# Substitutions in a minibinder against ribosome-recycling factor

Target, ribosome-recycling factor: MPDDPIQDILDEADEEMEESVSYMRSELRTIRAGRASPAMLENVTVEYYGSQTPLEQVASVSAPQPDLIVVQPFDRNAIENIERGIMKADLGLNPNNDGEKIRIPIPPLSEERRKELVETSRERAEETKISIRNIRRDAKNEIQNVVEAENFSEDVLYGAEEDLQDITDAHTETVEGLLEQKTEQIMDV

Starting binder: MNELERVYKKFDKFTDDFLEYTESEEYKEENYFLDGYPLGSKGLEKLLEKKKKEKLEHIQKRFKFALRRAERLEKYLEKLKKKKNR

The predicted pose of the binder on its target:
Amino acid sequence: MPDDPIQDILDEADEEMEESVSYMRSELRTIRAGRASPAMLENVTVEYYGSQTPLEQVASVSAPQPDLIVVQPFDRNAIENIERGIMKADLGLNPNNDGEKIRIPIPPLSEERRKELVETSRERAEETKISIRNIRRDAKNEIQNVVEAENFSEDVLYGAEEDLQDITDAHTETVEGLLEQKTEQIMDV
Amino acid sequence: MNELERVYKKFDKFTDDFLEYTESEEYKEENYFLDGYPLGSKGLEKLLEKKKKEKLEHIQKRFKFALRRAERLEKYLEKLKKKKNR
């Protein structure tokens, strides 16, 4: 692949902006979507046949209502070990074992709390957009330096800056889409 | 101080500031809730450790990008300096 210092700058800006967006995704995953989800129990392990086994391998986990998780053991004899595993995970939940399945009530988020989580999500999005703009500025300066140092044409400069703006706009749009999706998830009752 | 040294000092400060924050009561209070509910102490500890690890990985990636950019900047500034001295 031939050396192209301008394309190298553009590719790296794209990668750095993608890293910023990827980090935002990871941060948003820790913010509740507003309803019960089997993912709330994803780190639970259960003692089964003498070993610590992921909950999903010993039970069906479902959220049939927004305020309820149901854990149905595949093996009814494991239900007490499953309950203990949930309690040991120390998730602040109150499992109710009726001998056949475990019901975990999930209190709904208040409207006030939902608005707080939306604001937190907006803050993460704004931080990410600031990072994207800073990356664009630094990449633009690099492009200008390379054009001057290598005596490239103004057409090369214009083209590179247009490509950089396209990359910037694409990542900014992704950030706004992620925020919109998260906001809908949080406010969905 | 050259651009590489500046980037090293900047990211050492970012890392130190973040690690100090992770030891603060503010960090615990701001991250007390997983999915908007209080966690038990072990659940909270696992969440905070995961978030700490993810942030440190992010900082390291930003550091690598900043280093590569600083190296290129020094190269181009030296080239421009030689061009002006001709």

All structures and binding outcomes described here were predicted by computation, and none was measured in an experiment.

## D to S at position 35

The predicted outcome of D to S at position 35 was improved engagement of the target. In the binder's second helix, D35 had hydrogen-bonded with target R32 and rested against it, whereas serine only grazed target T30 and R32. Elsewhere, binder E30 gained a salt bridge to target R124, and binder F33 and S41 met target E116 and D90, respectively. The smaller side chain may have let its neighbours settle more favorably. This variant became the running best.

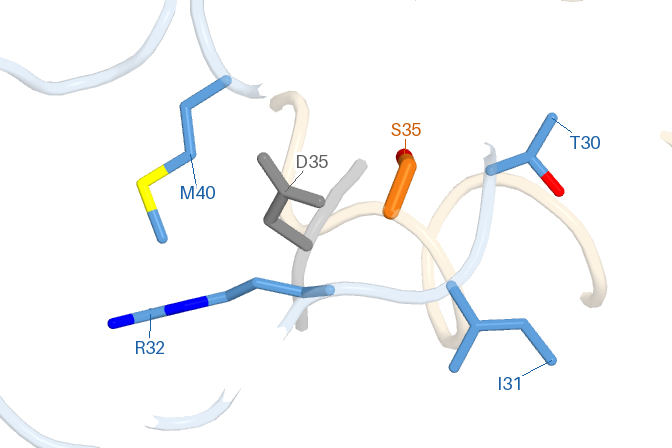
D to S at position 35 near target T30 and R32, with the old side chain gray, the new one orange and target residues blue. Here and below, any dashes link polar atoms that lie close in one sampled model; some don't hold up in repeat predictions, and the text doesn't count them.

## K to L at position 61

For K to L at position 61, the computed call was no real difference. Leucine kept this third-helix position against target E19 but gave up the salt bridge, and binder K51 lost a hydrogen bond to target T30. The charge pair therefore seemed dispensable, although K61 stayed.

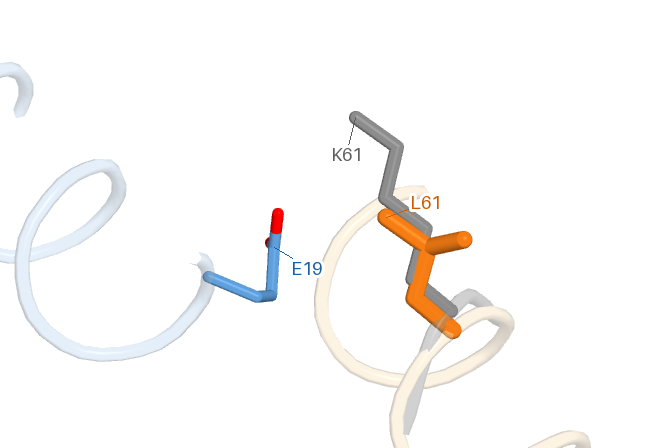
K to L at position 61, beside target E19.

## L to Q at position 47, K to L at position 55, R to E at position 68

Together, L to Q at position 47, K to L at position 55 and R to E at position 68 weakened the predicted interaction. Along the binder's third helix, positions 47 and 55 still lay against target T30 and Y23, respectively. Position 68, however, now put a negative charge near target E12, where arginine had rested. Repulsion was a plausible cause, though no variant isolated it, and all three substitutions were dropped.

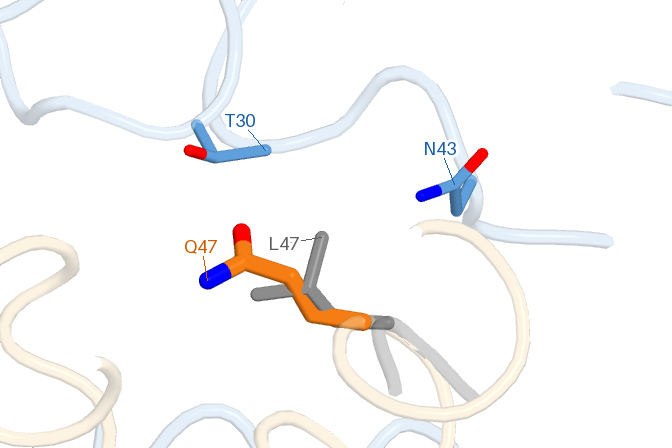
L to Q at position 47, with target T30 and N43.

## K to I at position 83

Carrying K to I at position 83, the binder roughly matched the running best in modelled binding. Near the binder's C-terminus, lysine had hydrogen-bonded to target N151 and the backbone of target E148. Isoleucine's side chain could form neither bond and merely brushed target A149, suggesting that those bonds added little. K83 was retained.

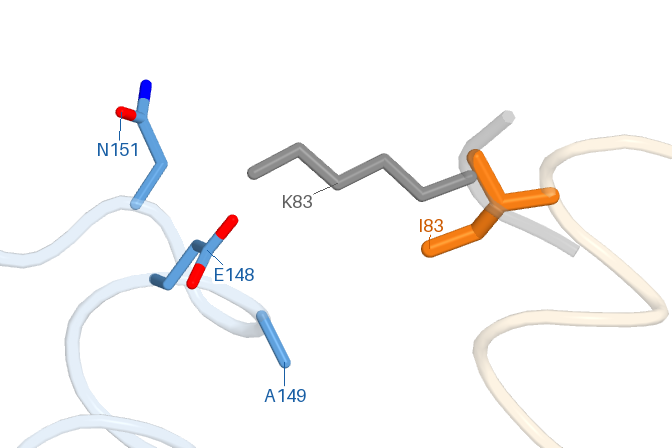
K to I at position 83, near target E148, A149 and N151.

## K to Q at position 50

Incorporating K to Q at position 50 was predicted to leave affinity about the same. The neutral amide lost the third helix's salt bridge to target E42. Meanwhile, binder E54 paired with target R29 and binder F65 reached target E12, perhaps compensating. The substitution was not kept.

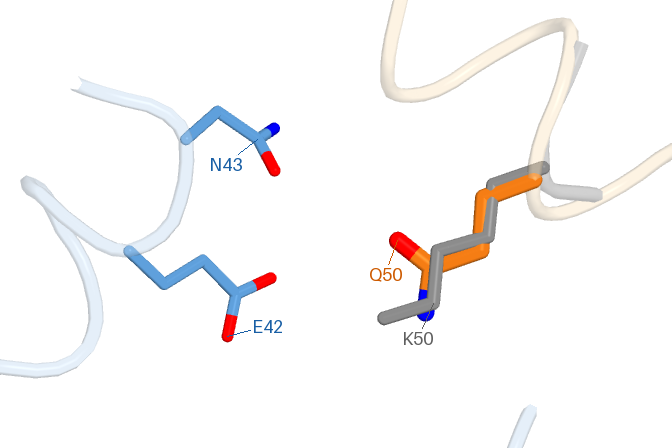
K to Q at position 50, with target E42 and N43.

## S to D at position 41

The computed outcome of S to D at position 41 was essentially no change in engagement. This binder loop residue went from leaning on target D90 to bonding with it through the backbone. Nearby contacts shifted in an apparently even trade: binder Y37 and P38 left target L91, for example, while binder L39 reached it. Serine remained.

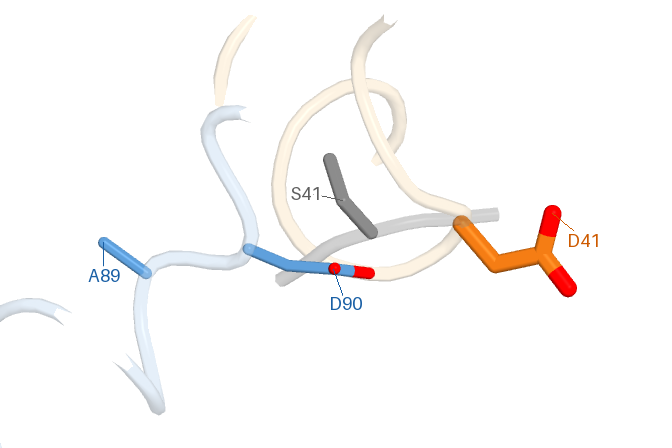
S to D at position 41, beside target A89 and D90.

## P to Y at position 38, E to Y at position 54, F to R at position 65

For P to Y at position 38, E to Y at position 54 and F to R at position 65, the predicted call was far worse. The loop proline had rested on target D90 and L91. In the third helix, the glutamate had skimmed target Y23, S26 and R29, and the phenylalanine had covered target E15 and E16.

The variant could not be placed reliably on the target, so no new contacts explained the loss. Removing proline's rigidity or phenylalanine's broad face could have mattered, but the effects were inseparable. The set was discarded.

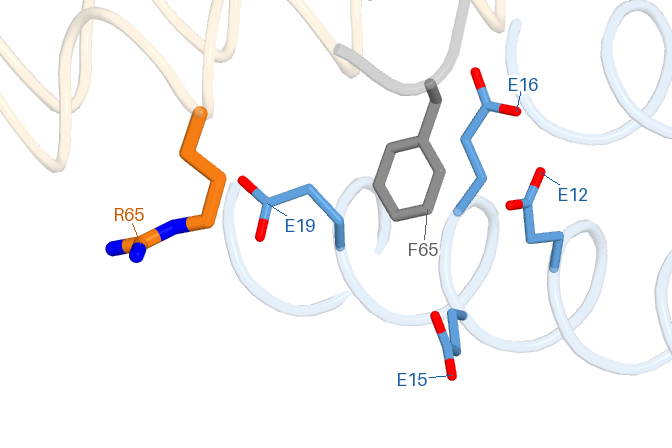
F to R at position 65, laid onto the earlier design's pose beside target E12, E15, E16 and E19.

## G to A at position 43

The thing to know about G to A at position 43 was that it strengthened the modelled interaction. Early in the binder's third helix, glycine had shared a backbone hydrogen bond with target A89. Alanine instead nestled against target L91. Its methyl group probably supplied useful hydrophobic contact and may also have steadied the helix. Although binder K50 lost its salt bridge and binder K51 its hydrogen bond, this variant became the running best.

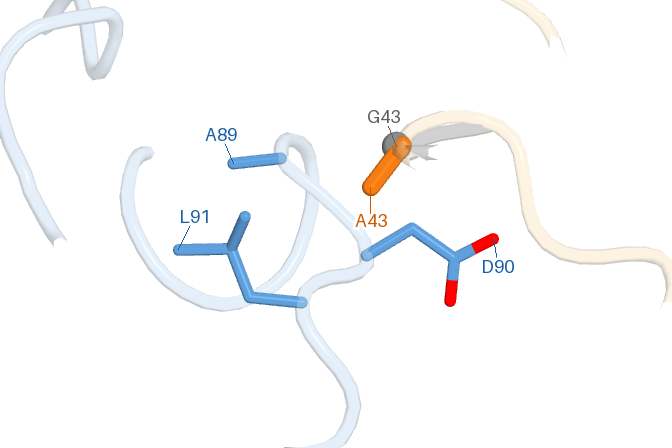
G to A at position 43, near target A89, D90 and L91.

## Y to L at position 37

With Y to L at position 37, predicted binding stayed level with the running best. The loop tyrosine had lain against target L91, which the shorter leucine hardly reached. The aromatic ring thus appeared unnecessary, but this variant was not adopted.

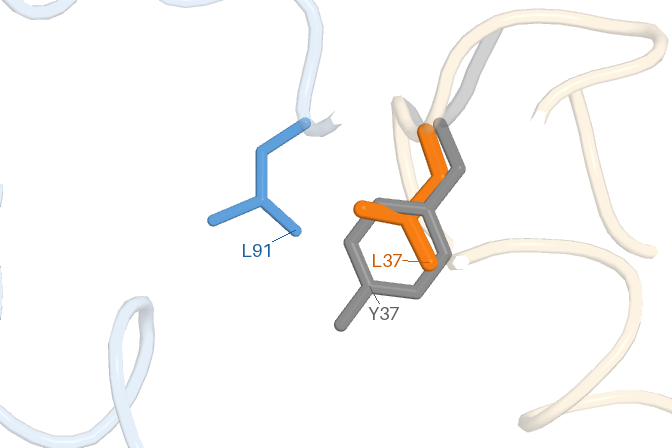
Y to L at position 37, beside target L91.

## R to K at position 62

Introducing R to K at position 62 did not appreciably alter computed affinity. Arginine at this third-helix site had no steady target partner, while lysine formed a salt bridge with target E16 and a hydrogen bond to target S131. Polar contacts compete with water, which may explain why these brought no benefit. R62 stayed.

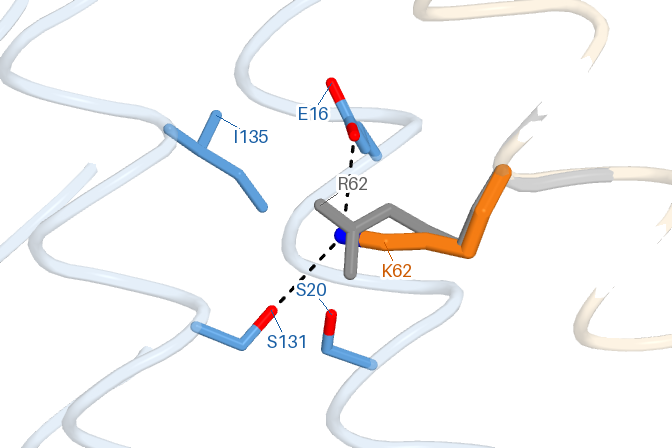
R to K at position 62, with target E16 and S131.

## L to N at position 34

The outcome of L to N at position 34 was little change in predicted engagement. In the second helix, asparagine exchanged leucine's contacts with target I31 and T120 for contact with target L117. The backbone hydrogen bond to target R32 survived, possibly explaining the tolerance. Leucine was retained.

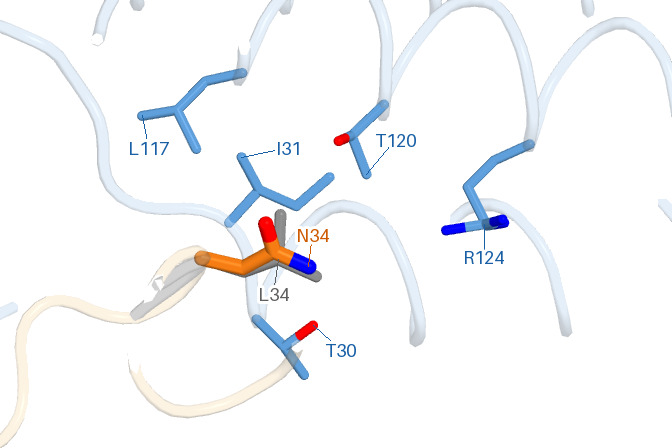
L to N at position 34, among target I31, L117 and T120.

## L to Q at position 80

For L to Q at position 80, the modelled call was about the same. Leucine had sat against target E148 and A149, while glutamine only grazed the former. Binder Y76 also left target V146, and binder K83 lost its hydrogen bonds. This end of the third helix again seemed to contribute little, and the running best stood.

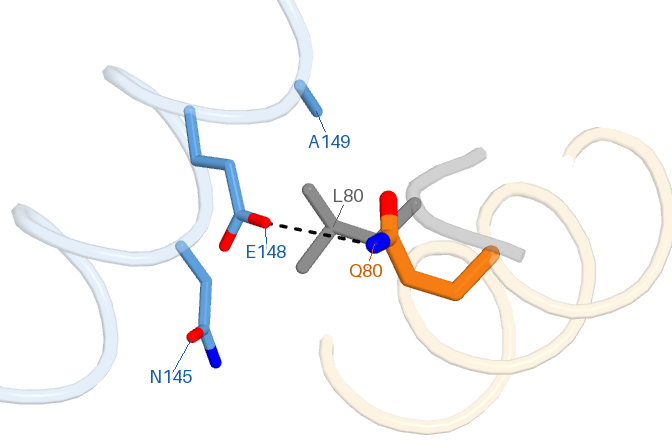
L to Q at position 80, near target N145, E148 and A149.

## L to H at position 34, S to N at position 41, K to Y at position 51

Combining L to H at position 34, S to N at position 41 and K to Y at position 51 weakened the computed interaction. Histidine preserved the backbone bond to target R32, and asparagine made one to target D90. Tyrosine hydrogen-bonded to target T30 but could not replace lysine's salt bridge with target E27. Binder Y37 and P38 also left target L91, and binder E30 parted from target R124. Any of these losses might have contributed, and none of the substitutions was kept.

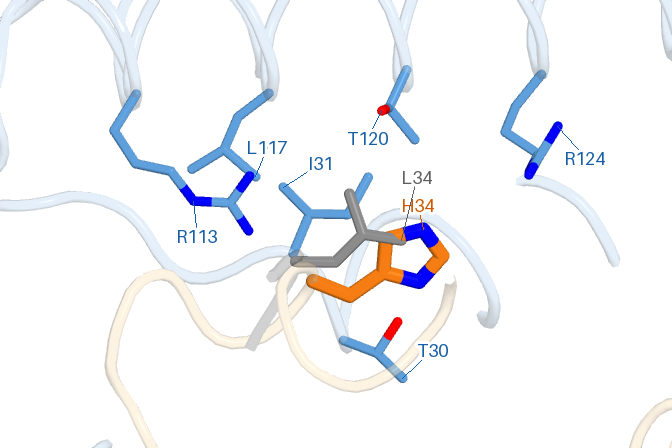
L to H at position 34, with target I31, L117, T120 and R124.

## E to P at position 30, F to G at position 33, L to Y at position 47

Carrying E to P at position 30, F to G at position 33 and L to Y at position 47, the binder was greatly impaired in predicted binding relative to the running best. Proline removed the salt bridge to target R124. Glycine kept a backbone bond to target R113 but lost the ring's packing against target R113, E116 and L117. Tyrosine, like leucine, touched target T30.

Proline and glycine both tend to destabilize helices, so the second helix may have suffered, consistent with binder L34 losing its backbone bond to target R32. No single substitution could be blamed, and all were dropped.

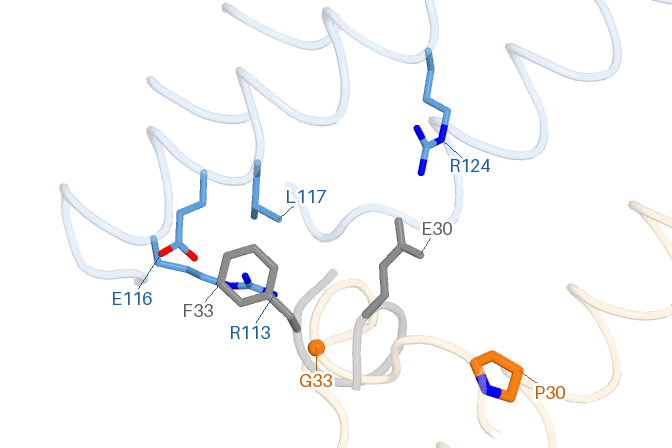
F to G at position 33 and E to P at position 30, near target R113, E116, L117 and R124.

## F to E at position 14, Y to A at position 32, Y to L at position 37

Incorporating F to E at position 14, Y to A at position 32 and Y to L at position 37 boosted predicted affinity. Before and after, position 14 in the first helix had no steady target contact, position 32 in the second skimmed target R113, and position 37 rested on target L91. Binder L34 lost contact with target I31.

These contacts did not explain the gain. Since leucine at position 37 had been neutral alone, the benefit presumably involved the other substitutions or the combination. All three entered the running best.

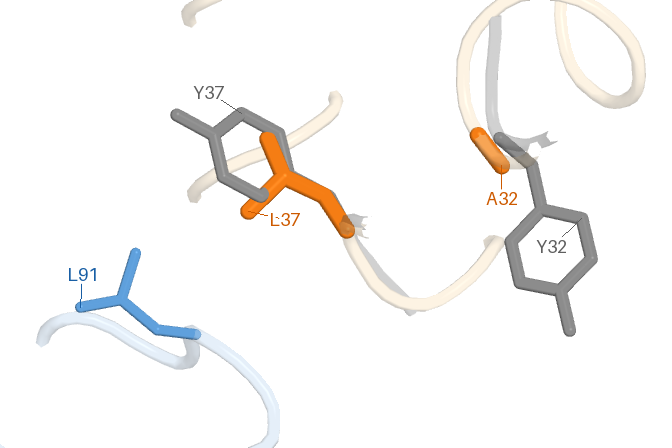
Y to L at position 37 and Y to A at position 32, with target L91.

## K to L at position 83

The modelled outcome of K to L at position 83 was no appreciable change in engagement. Like isoleucine earlier, leucine surrendered the hydrogen bonds to target E148 and N151 and lightly touched target A149. Lysine again stayed.

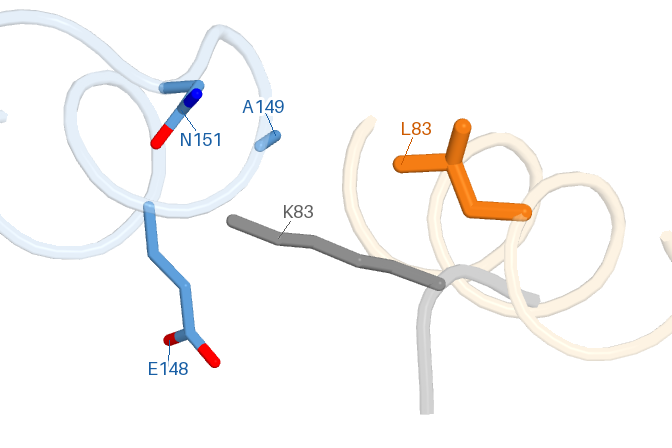
K to L at position 83, beside target E148, A149 and N151.

## L to Y at position 34

For L to Y at position 34, the predicted call was no clear difference. Tyrosine maintained the backbone bond to target R32 and the contacts with target L117 and T120, although binder E30 lost its pairing with target R124. The larger side chain apparently fitted without adding anything and was not kept.

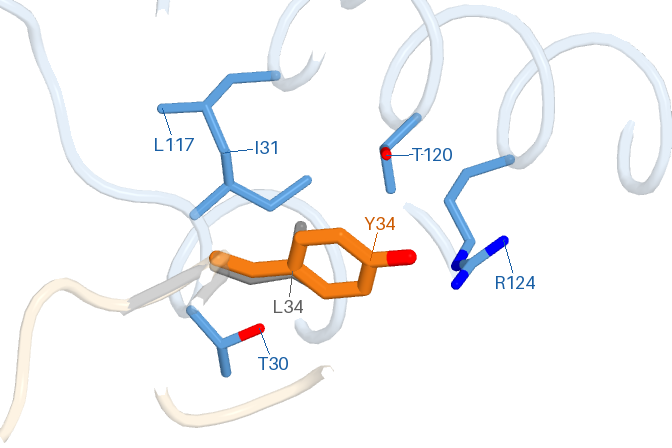
L to Y at position 34, among target L117, T120 and R124.

## The resulting design and the target's preferences

The overall best design: MNELERVYKKFDKETDDFLEYTESEEYKEENAFLSGLPLGSKALEKLLEKKKKEKLEHIQKRFKFALRRAERLEKYLEKLKKKKNR

It ranked far above the start in predicted binding and carried F to E at position 14, Y to A at position 32, D to S at position 35, Y to L at position 37 and G to A at position 43.

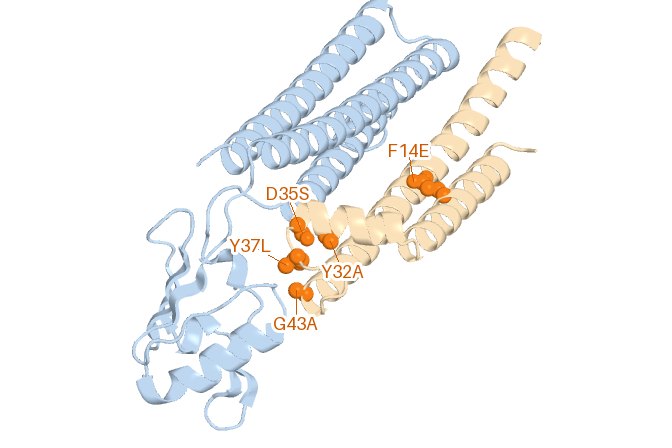
The final complex, with the target pale blue, the binder pale orange and side chains that differ from the start as orange spheres.

The predictions most directly favored serine at binder position 35 and alanine at 43, whose methyl group joined binder L37 and P38 around target L91. Less directly, combined substitutions supported keeping an acid at binder position 30 for target R124, an aromatic ring at 33 against target R113, E116 and L117, and proline at 38.

Along the third helix, the favored design met an acidic surface with positive side chains: binder K51 faced target E27, while binder R68, R69 and R72 engaged the patch formed by target E12, E16 and E142. Binder H58 and F65 added ring contacts. None of these residues was tested alone, whereas binder positions 34, 37, 41, 50, 61, 62, 80 and 83 each tolerated the single substitutions tried.

With the caution that the losses all came from combined substitutions, the predictions favored avoiding negative charge beside target E12, proline or glycine in the second helix, and removal of the rings at binder positions 33, 38 and 65.